# Minibinder mutants against a putative cytochrome b5

The target is the putative cytochrome b5 B11H24.095 from Neurospora crassa.

Target sequence: MSQTFTKSQVAEHKDDKSMYIIIDDGVYDITNFLDDHPGGAKILKRMAGKDATKSFWKYHGKSVLEKYGTKLKVGTLAEAAKL

Starting binder: SEEEEDLAILVFILWAIRDKIKELLSPAEARIFDKMFEADIAEITRIFEEEGEVEKALKKAEKAFKKYRRILEEAKERAKNQ

A model of the two together, with the target as the first chain:
Amino acid sequence: MSQTFTKSQVAEHKDDKSMYIIIDDGVYDITNFLDDHPGGAKILKRMAGKDATKSFWKYHGKSVLEKYGTKLKVGTLAEAAKL
Amino acid sequence: SEEEEDLAILVFILWAIRDKIKELLSPAEARIFDKMFEADIAEITRIFEEEGEVEKALKKAEKAFKKYRRILEEAKERAKNQ
Repeated sequence: MSQTFTKSQVAEHKDDKSMYIIIDDGVYDITNFLDDHPGGAKILKRMAGKDATKSFWKYHGKSVLEKYGTKLKVGTLAEAAKL
Repeated sequence: SEEEEDLAILVFILWAIRDKIKELLSPAEARIFDKMFEADIAEITRIFEEEGEVEKALKKAEKAFKKYRRILEEAKERAKNQ
């Protein structure tokens, strides 16, 4: 959890080699998750490189963070580290 | 679109819930659940990819989500009583 990203840097991670999403100020690598969970991969890719915060909490995604949060987290947004 | 983003995140959440449910079920129960889950995901995917009906796919995903949350809560209660 020591690395910071800008939103532009996260947006670069939107293809099969590397896919990130943003939830709140956290940046999450979902690349291996997609490999392990093959159903609906094309649908899941629609969020790659994007801020998923609104949709994530709309659907009560707490259980995802409880199970996968530490495992998938690769850093935080740089803007969140500032005022 | 917002609906596509909602659908994508909901599918992500469905997979995570599936993984949690399987941790709590017996092997026999897990096999039954997985068949249902695979059928649900396949139908959601078909509606999105073949029909192009994002809202319809999202409604299907929302119904599956409600069903799986109930299954997860039931499985947690059974595990607590063991």

All structures and binding outcomes here are predictions, untested by experiment.

1. With E2Y, I9N and E62W introduced, the binder's predicted affinity holds steady. Binder I9 lies against target M47, A52, S55 and F56, while the polar asparagine keeps only S55 and F56. E2Y removes a salt bridge to target K54, and E62W trades a hydrogen bond to target Y59 for contact with H60. Gains may be offsetting losses. The starting binder remains the template, the best design so far, on which each mutant is built and against which it is judged.

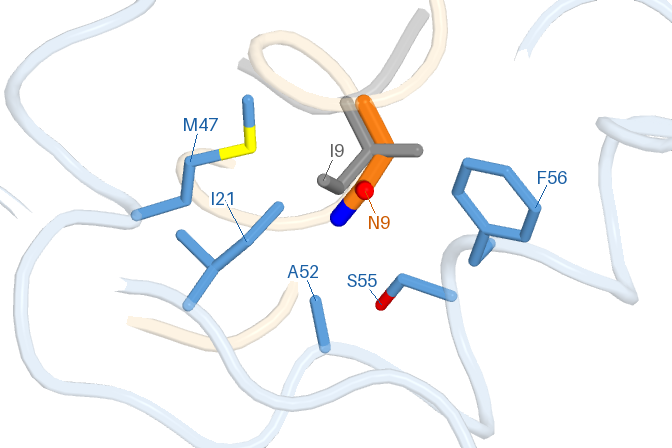
Binder I9N beside target M47, A52, S55 and F56, with the old side chain gray, the new one orange and target residues blue. Here and below, any dashes link polar atoms that lie close in one sampled model; some don't hold up in repeat predictions, and the text doesn't count them.

2. Introducing W15D, K20E and R78A is predicted to leave binding intact, and the template stays. Binder W15 rests on target F33, H37 and G39 and hydrogen-bonds to the G39 backbone. Aspartate keeps F33 and bonds to the backbone of target L34 instead, which may compensate for the missing ring. Binder position 20 touches target K67 with either charge, and position 78 has no stable target contact.

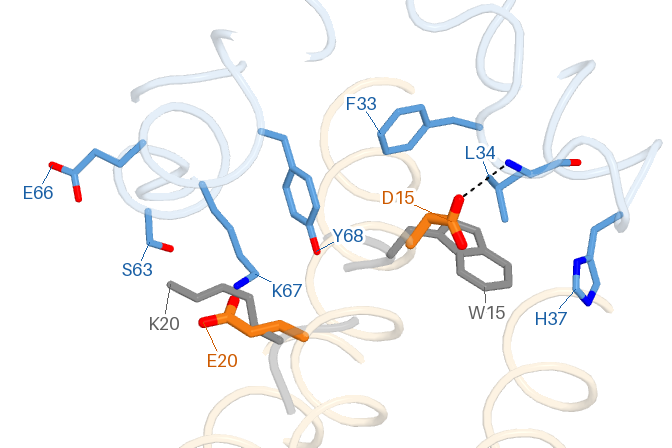
Binder W15D and K20E with target F33, L34, H37 and K67.

3. Against the target, the E2D, D6Q, E49W mutant is predicted to perform slightly worse than the template and is dropped. The shorter D2 loses the salt bridge to target K54. Neutral Q6 hydrogen-bonds to target K58 and Y59 but gives up the K58 salt bridge and the bond to S55. Binder W49 meets target K42, as glutamate does. Weaker charge pairing with K54 and K58 plausibly explains the small decline.

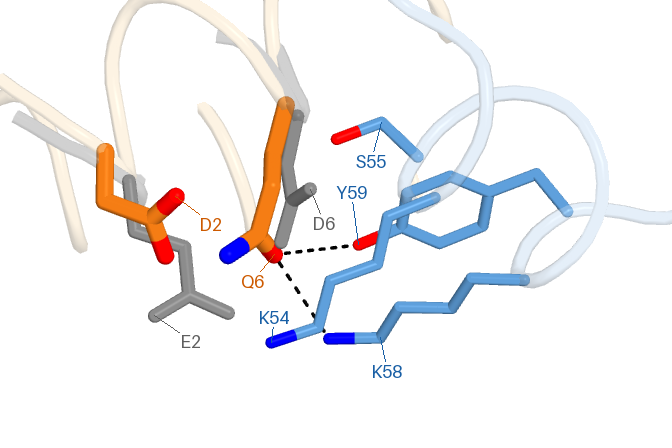
Binder D6Q and E2D with target K54, S55, K58 and Y59.

4. With W15S and I41M introduced, predicted affinity falls, and neither is kept. Serine still touches target F33 and H37 but loses both the packing and the backbone hydrogen bond at G39. Binder M41 retains isoleucine's contact with that glycine. Unlike the aspartate in mutant 2, serine finds no replacement backbone bond. This may matter, although I41M could also contribute.

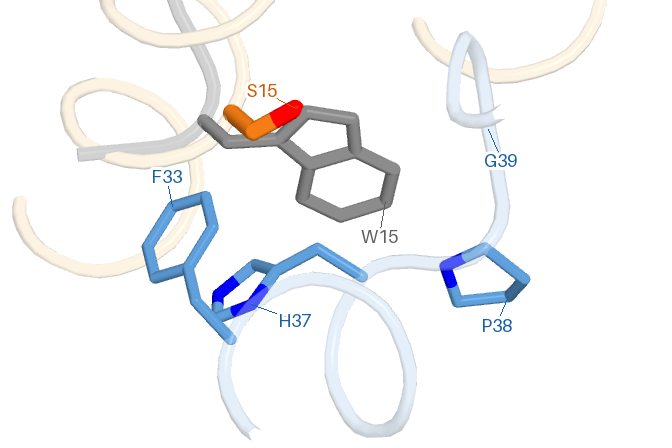
Binder W15S with target F33, H37, P38 and G39.

5. Introducing I9K, F12I and D19Y is predicted to lower binding sharply, so the template stands. The mutant cannot be placed reliably on the target, leaving its contacts unknown. In the template, I9 sits against target M47 and F56, F12 lies among target F33, L44, V64 and L72, and D19 hydrogen-bonds to target H37 and Y68. A charge in greasy surroundings, an underfilled pocket and lost hydrogen bonds are all possible causes.

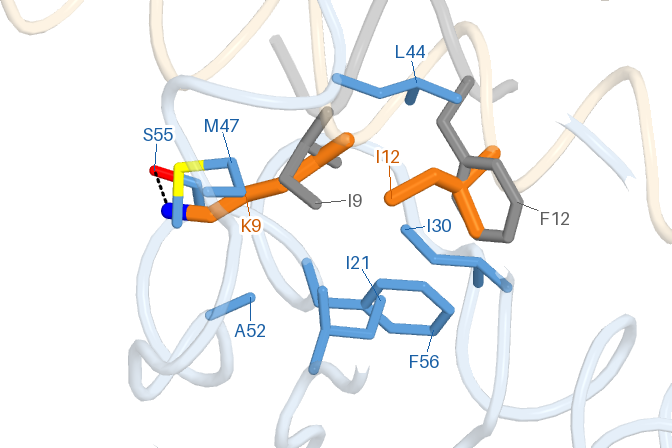
Binder I9K and F12I with target I21, I30, L44, M47 and F56.

6. The F12W, I44F mutant is modelled as on par with the template and is not adopted. Tryptophan keeps target F33, L44 and V64, loses L72, and reaches I21, I23 and I30. This hydrophobic pocket appears to have room for a larger ring, though the mutant shows no net benefit. Binder position 44 only grazes target I43 with either side chain.

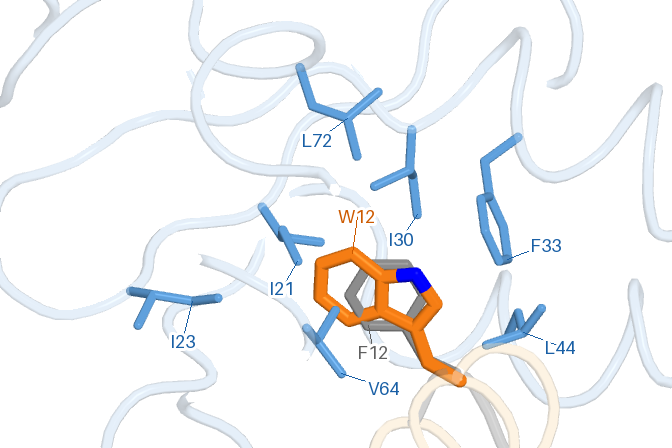
Binder F12W among target I21, I23, I30, F33, L44, V64 and L72.

7. With E5Q, A8L and E62M introduced, computed affinity falls, and the template is unchanged. Binder Q5 exchanges a salt bridge to target K50 and contact with M47 for a hydrogen bond to the D51 backbone. Binder L8 adds target R46 to alanine's I43 and M47 contacts, while M62 stays against target Y59 without the hydrogen bond. Binder W15 also loses its bond to target G39. Lost polar contacts or crowding at position 8 could be responsible.

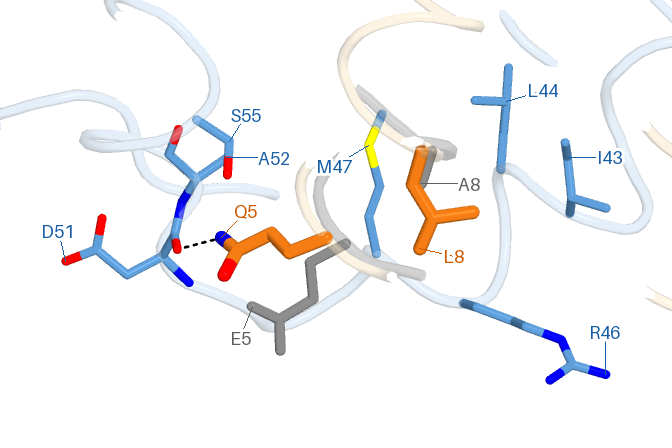
Binder A8L and E5Q with target I43, R46, M47 and D51.

8. Introducing I9W, K20N and F65L is expected to lower binding, and the mutant is set aside. Tryptophan reaches target I21 and I23 but loses F56, and binder I13 shifts from target Y59 to F56. Binder N20 keeps the contact with target K67. Binder L65 settles on Y59, which phenylalanine only skims, and binder R69 gains a bond to the Y59 backbone. Bulk at position 9 may disturb the first helix, but its effect is not isolated.

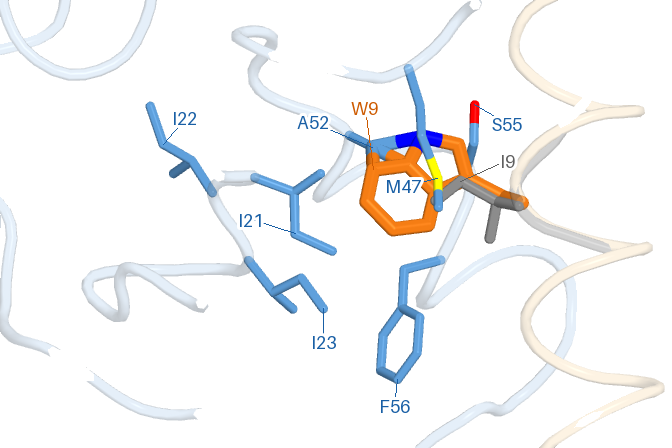
Binder I9W with target I21, I23, M47, A52, S55 and F56.

9. Against the target, the D6Y, W15S, T45S mutant is predicted to perform far worse than the template and is discarded. No dependable model of the complex emerges. Template D6 engages target S55, K58 and Y59, including a K58 salt bridge that tyrosine cannot make, whereas T45 only brushes target G40 and I43. Disrupting binder D6 and W15 together may loosen the first helix at separate points.

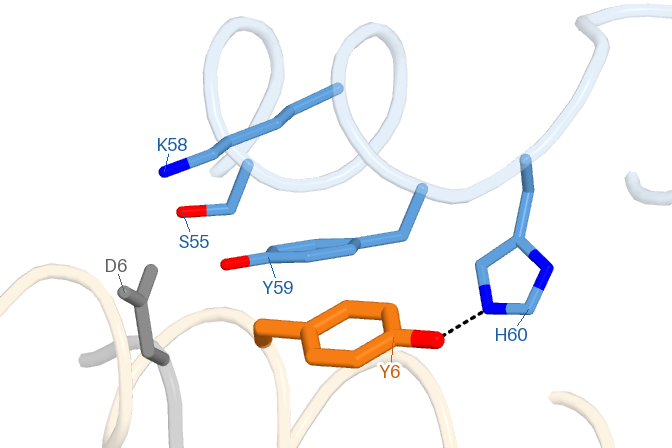
Binder D6Y with target S55, K58, Y59 and H60.

10. With I9M and K20E introduced, predicted affinity rises, and this mutant becomes the template. Methionine keeps target M47, S55 and F56 while releasing A52, and binder F12 gains contact with M47. Binder E20 only skims target S63 and K67, whereas lysine rests on K67. A flexible, unbranched hydrophobe may fit position 9 better than isoleucine or tryptophan. K20E also occurs in the neutral mutant 2, but neither comparison separates out its contribution.

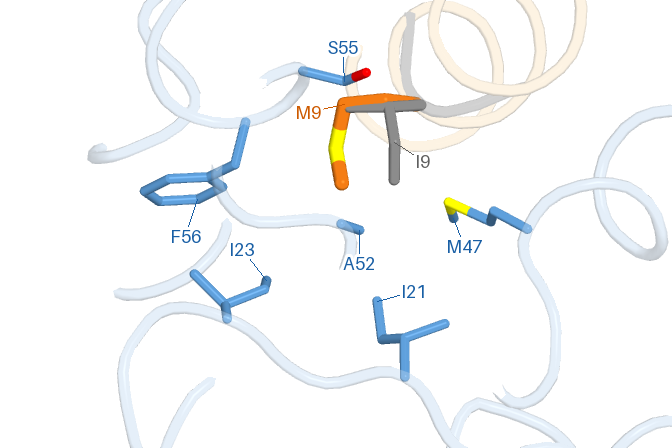
Binder I9M with target M47, A52, S55 and F56.

11. Introducing E20W and E62V is predicted to weaken binding, so neither carries forward. Tryptophan makes fuller contact with target S63 and K67, but valine loses the hydrogen bond and most of the contact with target Y59. Binder F12 also withdraws from target V64 and L72. Since mutant 1 tolerates losing that hydrogen bond, reduced packing on Y59 or in the pocket may be the likelier cause.

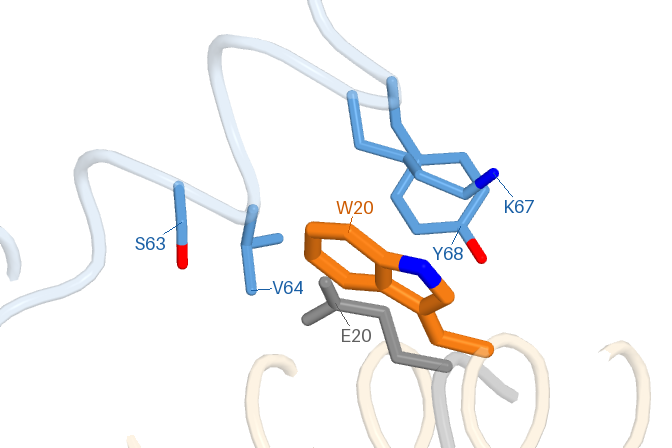
Binder E20W with target S63, V64, K67 and Y68.

12. The A28R, K35R, F65L mutant is predicted to outperform the template and replaces it. Binder positions 28 and 35 have no lasting target contact before or after. Leucine lies on target Y59 as phenylalanine does, and binder R69 now hydrogen-bonds to the backbone of target Y59 and H60. An R69 bond also accompanies F65L in mutant 8, suggesting that the smaller side chain lets the arginine approach. The other mutations may still contribute.

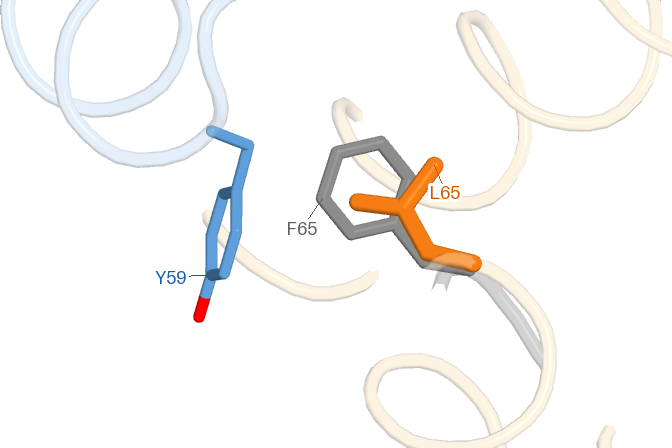
Binder F65L beside target Y59.

13. With K22R, E49D and V54P introduced, modelled affinity is about the same, and the template is retained. Binder E49 rests against target K42, which the shorter aspartate hardly reaches. Binder positions 22 and 54 make no persistent target contact in either form, and the remaining contacts are unchanged.

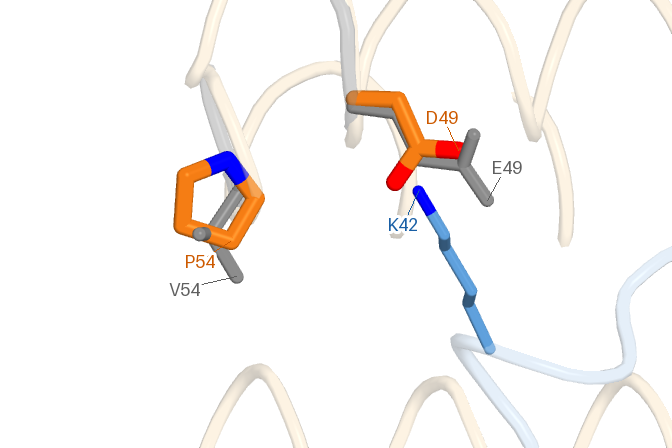
Binder E49D and V54P, shown with target K42.

14. Introducing just E49D and V54P is predicted to raise binding, and both join the template. Again D49 hardly reaches target K42, and P54 stays off the target. Elsewhere, binder F12 gains target Y68, binder I13 gains target V64, and the binder W15 backbone bonds to Y68, while binder D19 loses its bond to target H37. The first helix may be seated differently. Only K22R separates this from mutant 13, so it appears to cancel the gain, for reasons the contacts do not reveal.

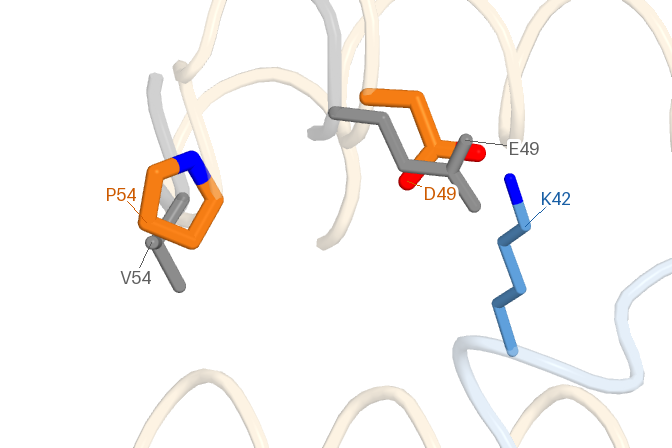
Target K42 and the binder mutations E49D and V54P.

15. Against the target, the M9I, R69L mutant is predicted to perform far worse than the template and is rejected. Leucine cannot make arginine's hydrogen bonds to the backbone of target Y59 and H60, and it has no stable target contact. Isoleucine regains target A52, but binder F12 loses target I21. Both mutations undo features of earlier improvements, so the loss cannot be assigned to either alone.

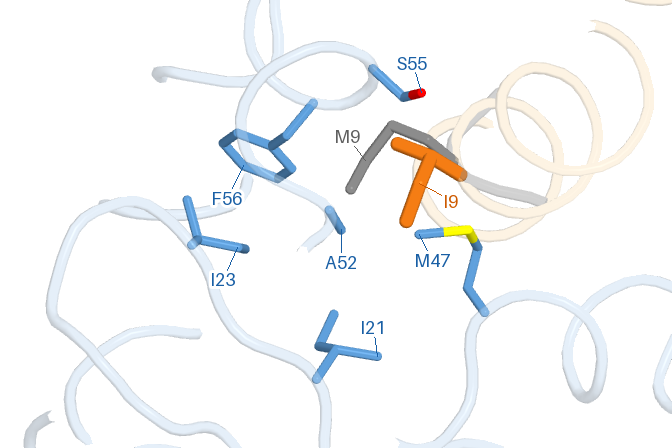
Binder M9I with target I21, M47, A52, S55 and F56.

The best design is mutant 14, which carries I9M, K20E, A28R, K35R, E49D, V54P and F65L. It is predicted to bind far better than the starting binder, with a confidently modelled interface.

Final binder: SEEEEDLAMLVFILWAIRDEIKELLSPREARIFDRMFEADIAEITRIFDEEGEPEKALKKAEKALKKYRRILEEAKERAKNQ

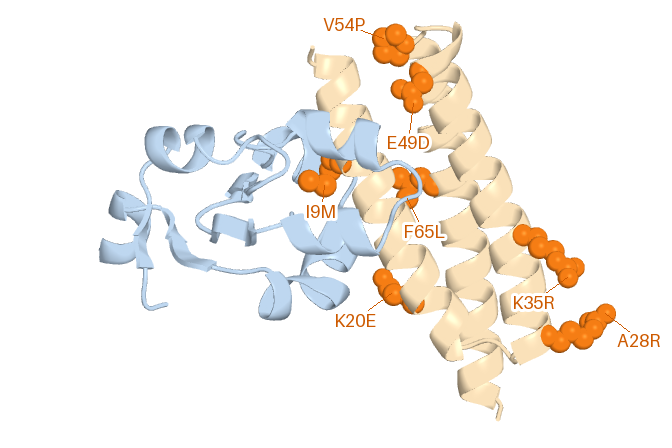
The final complex, with the target pale blue, the binder pale orange and side chains that differ from the start as orange spheres.

The predictions favor a binder whose first helix presents a hydrophobic face. Methionine suits position 9, against target M47 and F56. Position 12 takes an aromatic ring in the pocket lined by target I21, I30, F33, L44 and V64, with phenylalanine sufficient and tryptophan tolerated. Binder A8, V11 and I13 fill in around them. Position 15 appears to benefit from a side chain that hydrogen-bonds to the target backbone, as tryptophan and aspartate do.

Around this core, the favored design pairs acidic E4, E5, D6 and E23 with target R46, K50, K58 and K67, respectively. Its third helix holds target Y59 with E62 and L65, while R69 bonds to the backbone of target Y59 and H60. Binder D49 and P54 help as a pair despite making little direct contact.

The predictions argue against lysine or tryptophan at binder position 9, isoleucine at 12, serine at 15, and loss of D6 or R69, although each was tested only alongside other mutations. K22R is also disfavored in the one setting tried. Extra bulk alone is no guide, since larger side chains at 8, 9 and 20 touch more of the target yet occur in mutants with weaker predicted binding.